# Fitting a nanobody to a Micromonospora zinc ribbon protein

The target, a zinc ribbon domain-containing protein from an unclassified Micromonospora, or possibly one domain of it: MRRVPVNHPHWTLLGLVRCGYCGRTLLPEQAPGGPRAYACGPRCGRTWVDALTLEAMAVRTALAAIPALAIPTDRREAAALVAEMFRLVVVHDDQTDVVFVGYAN

The starting nanobody (VHH): QVQLAETGGGLVQPGGARTLSCAASESGSSSIITGWYRQAPGKPRELVAEILRNDTPYYGDSLKGRFTISRDNAANTVNLQMNNLAPEDTALYYCNAAIKSGGIYLEYWGQGTQVTVSS

Modelled complex:
């Protein structure tokens, strides 16, 4: 039975972000009053990734791939779009080396 | 279209060893992540191991220590060395890879190779 993460409108890439250095899934973190982030575990040492920036890249990439798609109007629609379009997102240093992996067929 | 080919499956006695190999149909293709998954009868498919472009391995939680994933650049394969096999390791083993094809990365699955551990 496939378990799909419950809708998490704050983190549209929940469960999809993988570290390009250690392979772990980056998890949501936010210091009080701070920006939302996807962060790797303490043993990796990579810097966290700004969630707003990465999430915007994901939506833009999906819309560029299929121009007829409707622009999502909120984070829930964005999360659904991204989950349908991408199997995972691999991030390296900061946000200059980001790979979006789609589904074949 | 990229196709993944698994080899190395078969029947093995408990305590034995086996190496599975995964090759992409397009030699020299760029893979960001290549991995091995398995599915035993009546169970969900589970991650066994992945290898990143930088050759860093990542193992499923329950499988570390007996299994080793590695890249063979001369053969252009990603290999899963399985040691001390037990009946619980009986499963269909699938290769999975995210490969750049025509300027974009896409996820591909192999057809699977059966490993059967019998007493």
């Amino acid at each position: 039975m496939r378990r799909v993460p419950v809708n998490h409108p704050h983190w549209t890439l929940l469960g999809l972000v993988r570290c390009g250095y250690c392979g772990r899934t980056l998890l949501p973190e936010q210091a009080p009053g701070g920006p939302r982030a996807y962060a790797c575990g303490p043993r990796c040492g990579r810097t966290w990734v700004d969630a707003l920036t990465l999430e915007a890249m994901a939506v833009r990439t999906a819309l560029a791939a299929i121009p007829a798609l409707a622009i999502p109007t909120d984070r829930r629609e964005a999360a659904a779009l991204v989950a349908e379009m991408f199997r995972l997102v691999v991030v390296h240093d900061d946000q200059t080396d980001v790979v979006f992996v789609g589904y074949a067929n | 279209q990229v196709q993944l080919a698994e080899t190395g499956g078969g029947l093995v006695q408990p305590g034995g060893a086996r190496t599975l190999s995964c090759a992409a149909s397009e030699s020299g293709s760029s893979s960001i992540i290549t991995g091995w998954y398995r599915q035993a009868p009546g169970k969900p498919r589970e991650l066994v191991a992945e290898i990143l472009r930088n050759d860093t391995p990542y193992y499923g939680d329950s499988l570390k220590g007996r299994f080793t994933i590695s890249r063979d650049n001369a053969a252009n394969t990603v290999n899963l060395q399985m040691n001390n096999l037990a009946p619980e390791d009986t499963a269909l083993y699938y290769c999975n890879a995210a490969i750049k094809s025509g300027g974009i990365y896409l996820e591909y699955w192999g057809q699977g190779t059966q490993v059967t551990v019998s007493s």

Residues are numbered sequentially along each chain, without an antibody numbering scheme. In the starting model, the binder's CDR3 pairs backbone to backbone with the target's Gly102 and Ala104, and CDR1 rests on the target's Val90 and Val99. CDR2 meets the target's Arg18 and the cysteine-bearing loop around Tyr21 and Cys22.

Every structure and binding effect here is inferred by computation, and none is observed in the laboratory. Each variant is compared with the template, the best design so far. Mutations are always in the binder and are carried forward only when the variant becomes the template.

## The CDR3 strand and the CDR2 loop

Is predicted binding preserved in the Leu106Arg/Glu107Leu/Tyr108Arg variant? No, it is greatly reduced, and no reliable pose emerges. In the template, Leu106 and Tyr108 rest on the target's Ala104, while Glu107 forms a salt bridge with its Arg87. Removing that acid and adding two positive charges nearby plausibly makes for a poor match.

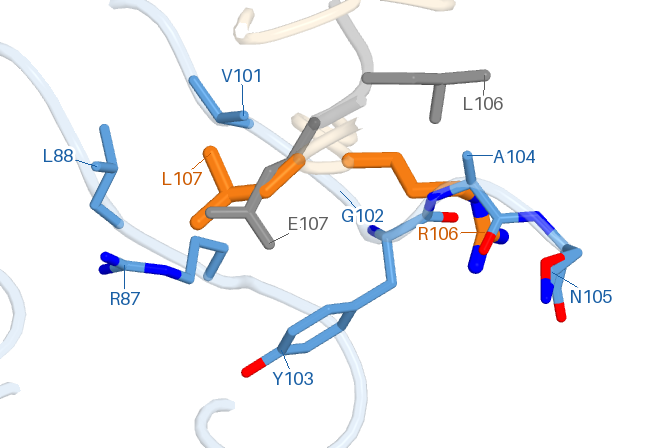
Glu107Leu and Leu106Arg overlaid on the template's pose near the target's Arg87, Gly102 and Ala104, with old side chains gray, new ones orange and target residues blue. Each close-up shows one of several predicted models, with close polar atoms joined by dashes; the description keeps to bonds found in a majority of the models.

Is Glu50Trp/Asn54Leu/Tyr105Met predicted to be better, worse or a tie? Far worse, with no dependable placement. Tryptophan cannot replace Glu50's salt bridge to the target's Arg18, nor can leucine copy Asn54's hydrogen bond to the target's Tyr21 backbone. Methionine also removes the ring lying on the target's Val99 and Val101.

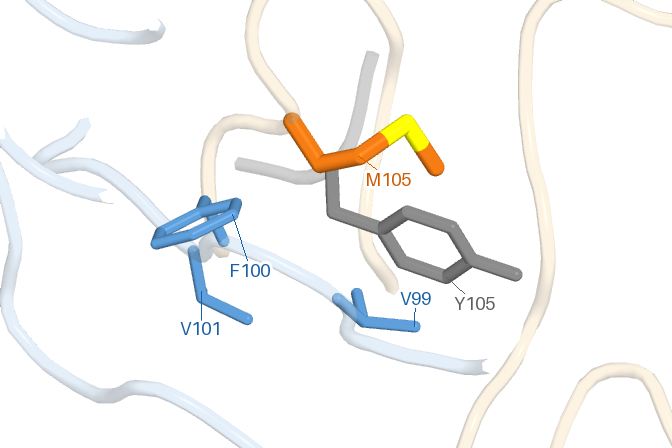
Tyr105Met beside the target's Val99, Phe100 and Val101.

How would you characterise the predicted binding of Glu50Tyr/Leu52Gly/Thr56Ile? It is severely impaired, and the pose is uncertain. The acid facing the target's Arg18 is again gone. So are the Leu52 side chain covering target residues Gly20 to Gly23 and the Thr56 hydroxyl, which can hydrogen-bond to that loop.

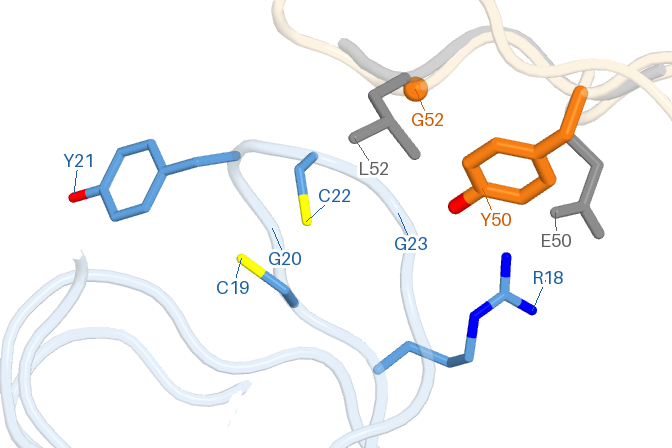
Leu52Gly and Glu50Tyr overlaid on the template's pose beside target residues Arg18 to Gly23.

Does Ile32Leu/Tyr58Asn/Gly103Ile preserve predicted binding? It preserves and greatly improves it, becoming the template. Leu32 keeps the contacts with the target's Val90 and Val99. Asn58 trades tyrosine's packing for a hydrogen bond to the target's Cys22 backbone. Ile103 reaches the target's helical Ala64 and Ala65, small nonpolar residues that glycine leaves uncovered.

Nearby, the binder's Ile104 and Tyr105 newly engage the target's Phe100, and Arg53 settles against its His92, though Leu52 loses some loop contact. No single mutation can be credited.

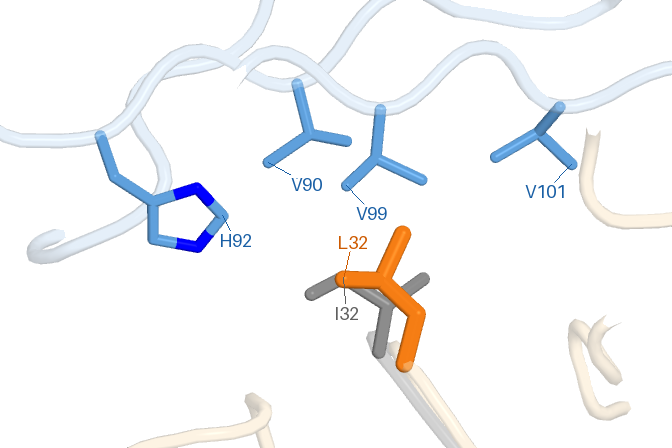
Ile32Leu among the target's Val90, His92, Val99 and Val101.

## Around binder positions 104 and 105

Better, worse or a tie: what is the prediction for Arg53Glu/Ile104Val/Tyr105Asn? Far worse. Val104 and Asn105 keep their predecessors' partners, but Glu53 loses arginine's hydrogen bond to the target's His92 and salt bridge to its Asp97. Reversing the charge opposite an aspartate is a likely cost.

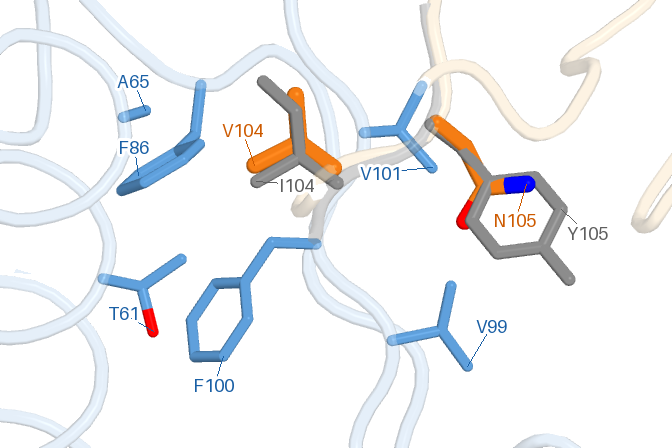
Tyr105Asn and Ile104Val near the target's Val99, Phe100 and Val101.

What binding outcome is expected for Ile104Phe/Glu107Arg/Tyr108Ile? Strongly impaired binding, with no trustworthy pose. Arg107 puts a positive charge where glutamate pairs with the target's Arg87. A rigid ring at binder position 104 might also crowd the target's Phe100.

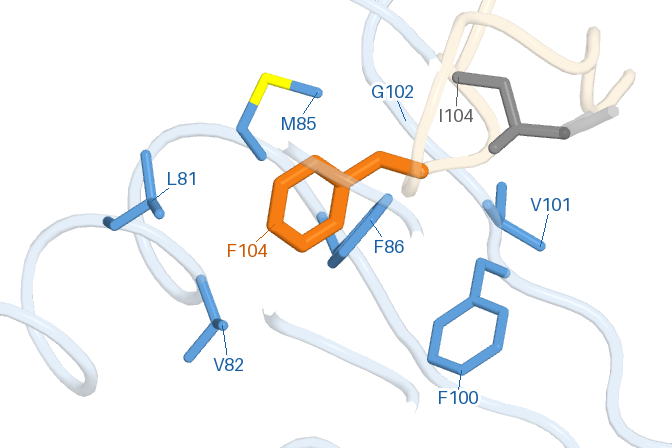
Ile104Phe overlaid on the template's pose near the target's Phe86 and Phe100.

Does modelled binding hold up in Leu52Ile/Ile104Arg/Tyr105Lys? No, it falls sharply, and the binder sits differently. Ile52 loses touch with the target's Cys22. Arg104 hydrogen-bonds to the target's Thr61, while Lys105's backbone pairs with target Val98 and Phe100 instead of Phe100 and Gly102. Two charged side chains may suit this largely nonpolar surface poorly.

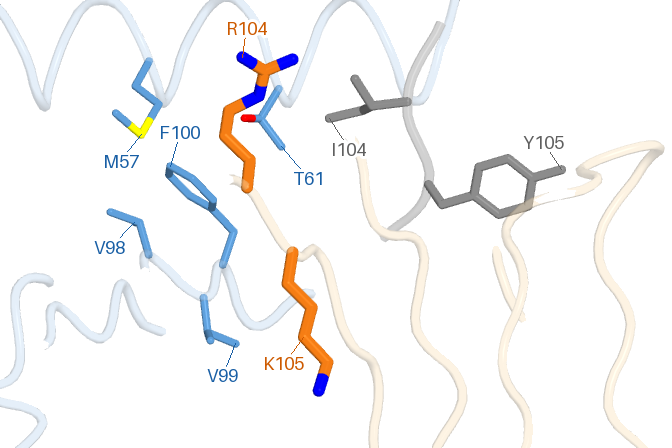
Tyr105Lys and Ile104Arg near the target's Met57, Thr61 and Val98 to Phe100, with the old binder overlaid on the new pose.

Would you expect Leu52Phe/Tyr105Phe/Tyr108Asp to win, lose or tie? It is predicted to lose heavily. Phe105 keeps tyrosine's contacts, but Asp108 and Leu106 both leave the target's Ala104. Phe52 moves from the target's Cys22 to its Gly23 and Val90, and the loop hydrogen bonds from the binder's Asn54 and Asn58 disappear. Both patches seem to loosen.

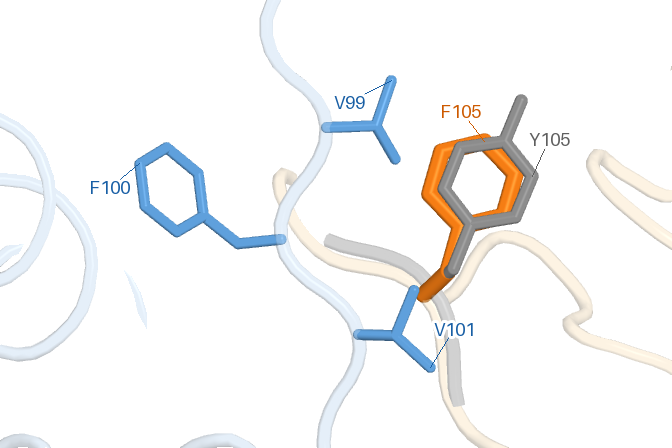
Tyr105Phe beside the target's Val99, Phe100 and Val101.

How does Thr34Leu/Asn54Ser/Tyr105His fare in the prediction? Binding is impaired. Binder position 34 makes no lasting contact either way, His105 keeps tyrosine's partners, and Ser54 hydrogen-bonds to the target's Gly20 and Tyr21 backbone. However, Leu52 leaves the target's Cys22, and Arg53 and Thr56 each lose a hydrogen bond, which may outweigh serine's gain.

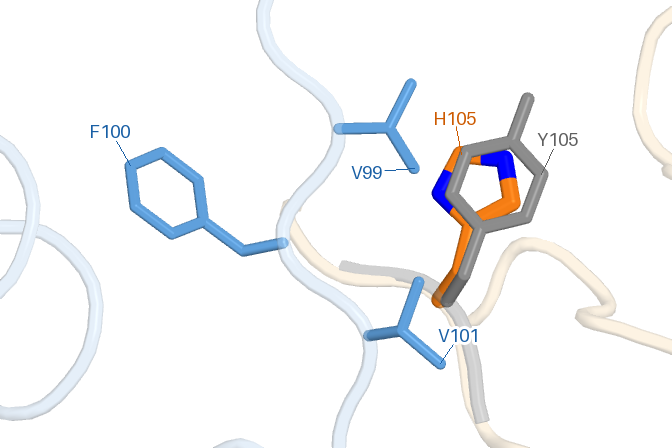
Tyr105His beside the target's Val99, Phe100 and Val101.

Is binding expected to be preserved in Asn54Thr/Ile104Val/Tyr105Trp? No, it is reduced. Trp105 retains the strand contacts, but Thr54 only grazes the target's loop, giving up the hydrogen bond to Tyr21. The shorter Val104 now merely brushes the target's Phe100, suggesting a looser fit.

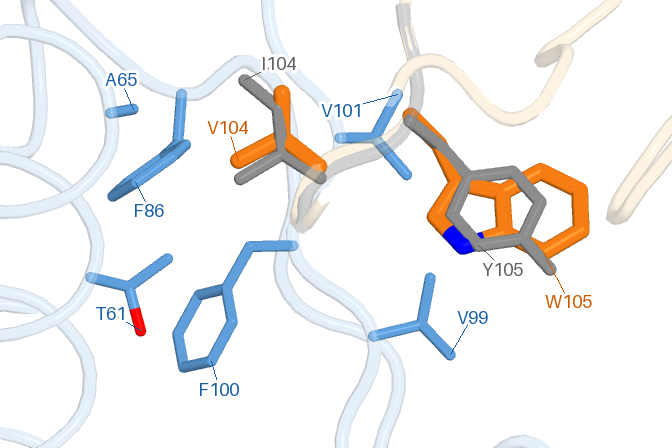
Tyr105Trp and Ile104Val near the target's Phe86, Val99, Phe100 and Val101.

Does Leu32Phe/Tyr105Gln/Tyr108Leu come out better, worse or level in the model? Worse. Phe32 exchanges the target's Val90 for His92, while Gln105 keeps tyrosine's partners. Leu108 scarcely reaches the target's Ala104, and Leu106 slips off it, so the end of CDR3 may be less well seated.

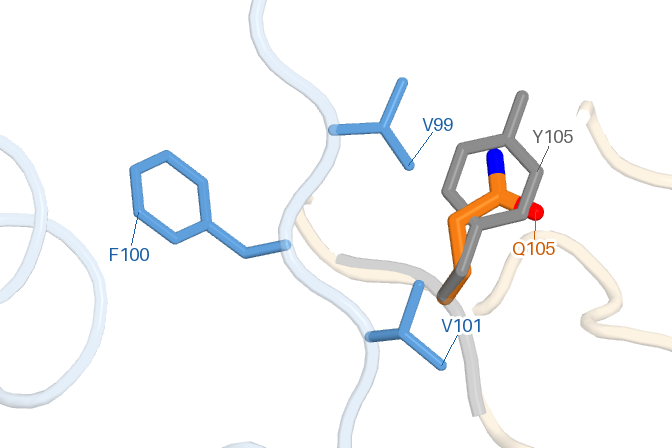
Tyr105Gln beside the target's Val99, Phe100 and Val101.

## CDR2 and the target's cysteine loop

How would you describe the modelled effect of Asn54Val/Asp55Gly/Pro57Lys? Binding improves, and this variant becomes the template. Val54 packs against the target's Tyr21 in place of asparagine's hydrogen bond. Thr56 gains packing with the target's Cys22 as Leu52 loses it. Binder positions 55 and 57 make no lasting target contact before or after, so any contribution may come through loop shape or charge.

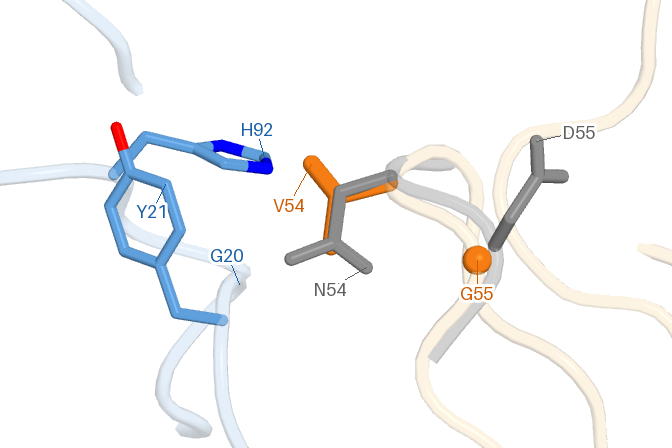
Asn54Val and Asp55Gly near the target's Gly20, Tyr21 and His92.

Does predicted binding survive Val54Ser/Asn58Arg/Ile103Pro? It is greatly reduced. Ser54 only skims the target's Tyr21. Arg58 gives up the hydrogen bond to the target's Cys22 and brings a like charge close to its Arg18. Pro103 keeps contact with the target's Ala65 but loses Ala64.

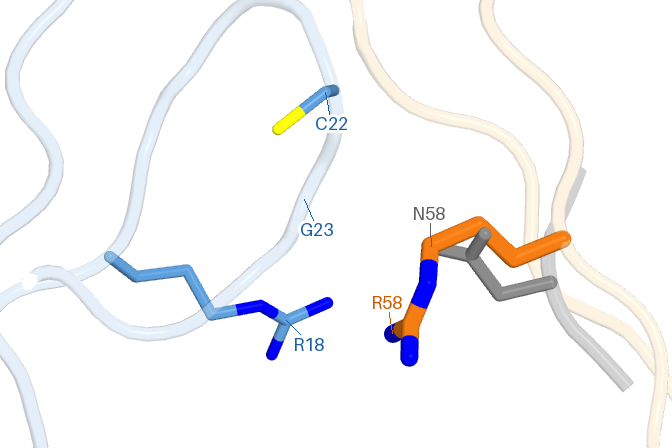
Asn58Arg near the target's Arg18, Cys22 and Gly23.

Is the forecast for Leu52Tyr/Tyr105Pro/Leu106Val better, worse or a tie? Far worse, without a credible pose. Proline lacks a backbone NH, so it cannot fully reproduce Tyr105's pairing with the target's Phe100 and Gly102. Tyr52 also adds bulk beside the target's loop, and Val106 shortens a side chain resting on the target's Ala104.

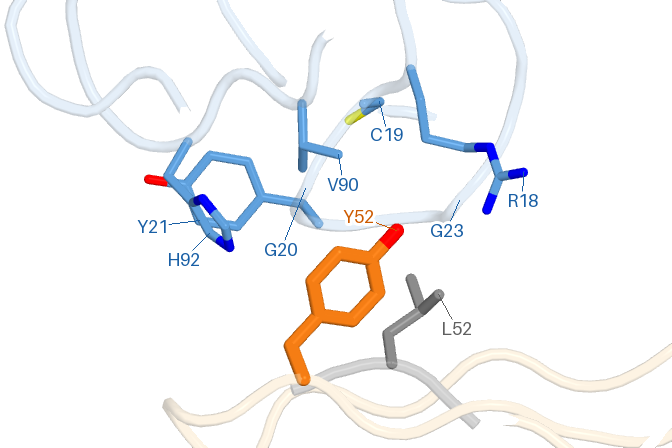
Leu52Tyr near the target's Arg18 to Tyr21, Gly23 and Val90.

What does the model make of Leu32Tyr/Leu52Trp/Val54Pro? Binding is impaired. Tyr32 adds a hydrogen bond to the target's His92, and Trp52 packs widely where leucine only grazes. Yet Pro54 leaves the target's Tyr21, Arg53 loses target His92 and Asp97, and Asn58 loses target Cys22. The new bulk may displace more useful contacts.

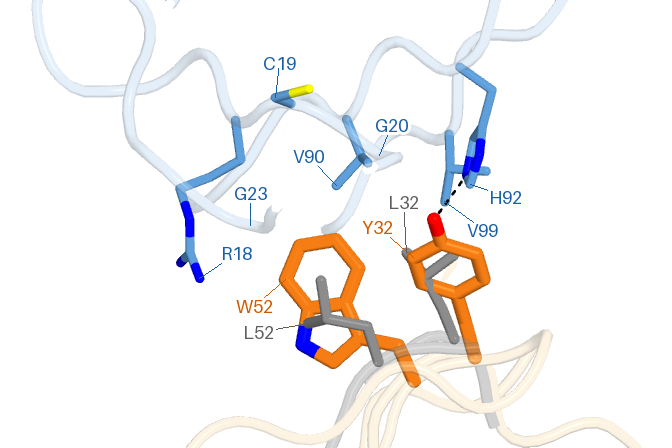
Leu52Trp and Leu32Tyr near the target's Arg18, Gly20, Val90 and His92.

Is modelled binding maintained in Val54Ser/Lys57Pro/Ile103Pro? No, it drops steeply. Ser54 again loses firm contact with the target's Tyr21, Pro103 loses the target's Ala64, and binder position 57 still has no steady partner. With Asn58 intact here, suspicion falls on the recurring Val54Ser/Ile103Pro pair, although their effects are not separated.

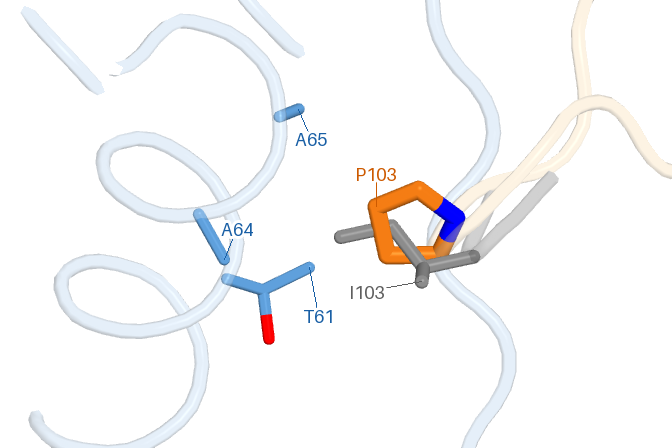
Ile103Pro beside the target's Thr61, Ala64 and Ala65.

## What this target wants from a binder

The best design overall carries Ile32Leu/Asn54Val/Asp55Gly/Pro57Lys/Tyr58Asn/Gly103Ile. It has a confidently modelled interface and is predicted to bind far better than the starting nanobody.

Its sequence: QVQLAETGGGLVQPGGARTLSCAASESGSSSLITGWYRQAPGKPRELVAEILRVGTKNYGDSLKGRFTISRDNAANTVNLQMNNLAPEDTALYYCNAAIKSGIIYLEYWGQGTQVTVSS

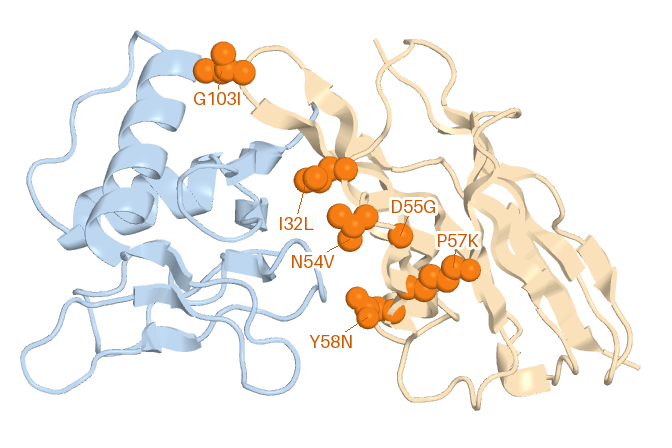
The final complex, with the target pale blue, the binder pale orange and side chains that differ from the start as orange spheres.

Because mutations always come in groups, preferences at single positions remain inferences. The predictions favor a CDR3 that pairs with the backbone of the target's Phe100, Gly102 and Ala104. Its side chains are largely nonpolar: Ile103 on the target's helical alanines, Ile104 on its Phe100, Tyr105 over its Val99 and Val101, and Leu106 and Tyr108 on its Ala104. In CDR1, the aliphatic Leu32 covers the target's Val90 and Val99.

They also favor complementary charges, with the binder's Glu50, Arg53 and Glu107 facing the target's Arg18, Asp97 and Arg87, respectively. At the cysteine loop, they favor a compact nonpolar Val54 against the target's Tyr21, and small polar Thr56 and Asn58 to hydrogen-bond with the target's backbone.

The predictions argue against removing or reversing those charges, or placing arginine near the target's Arg18. They also discourage proline at binder positions 103 and 105, and aromatic bulk at 32 and 52.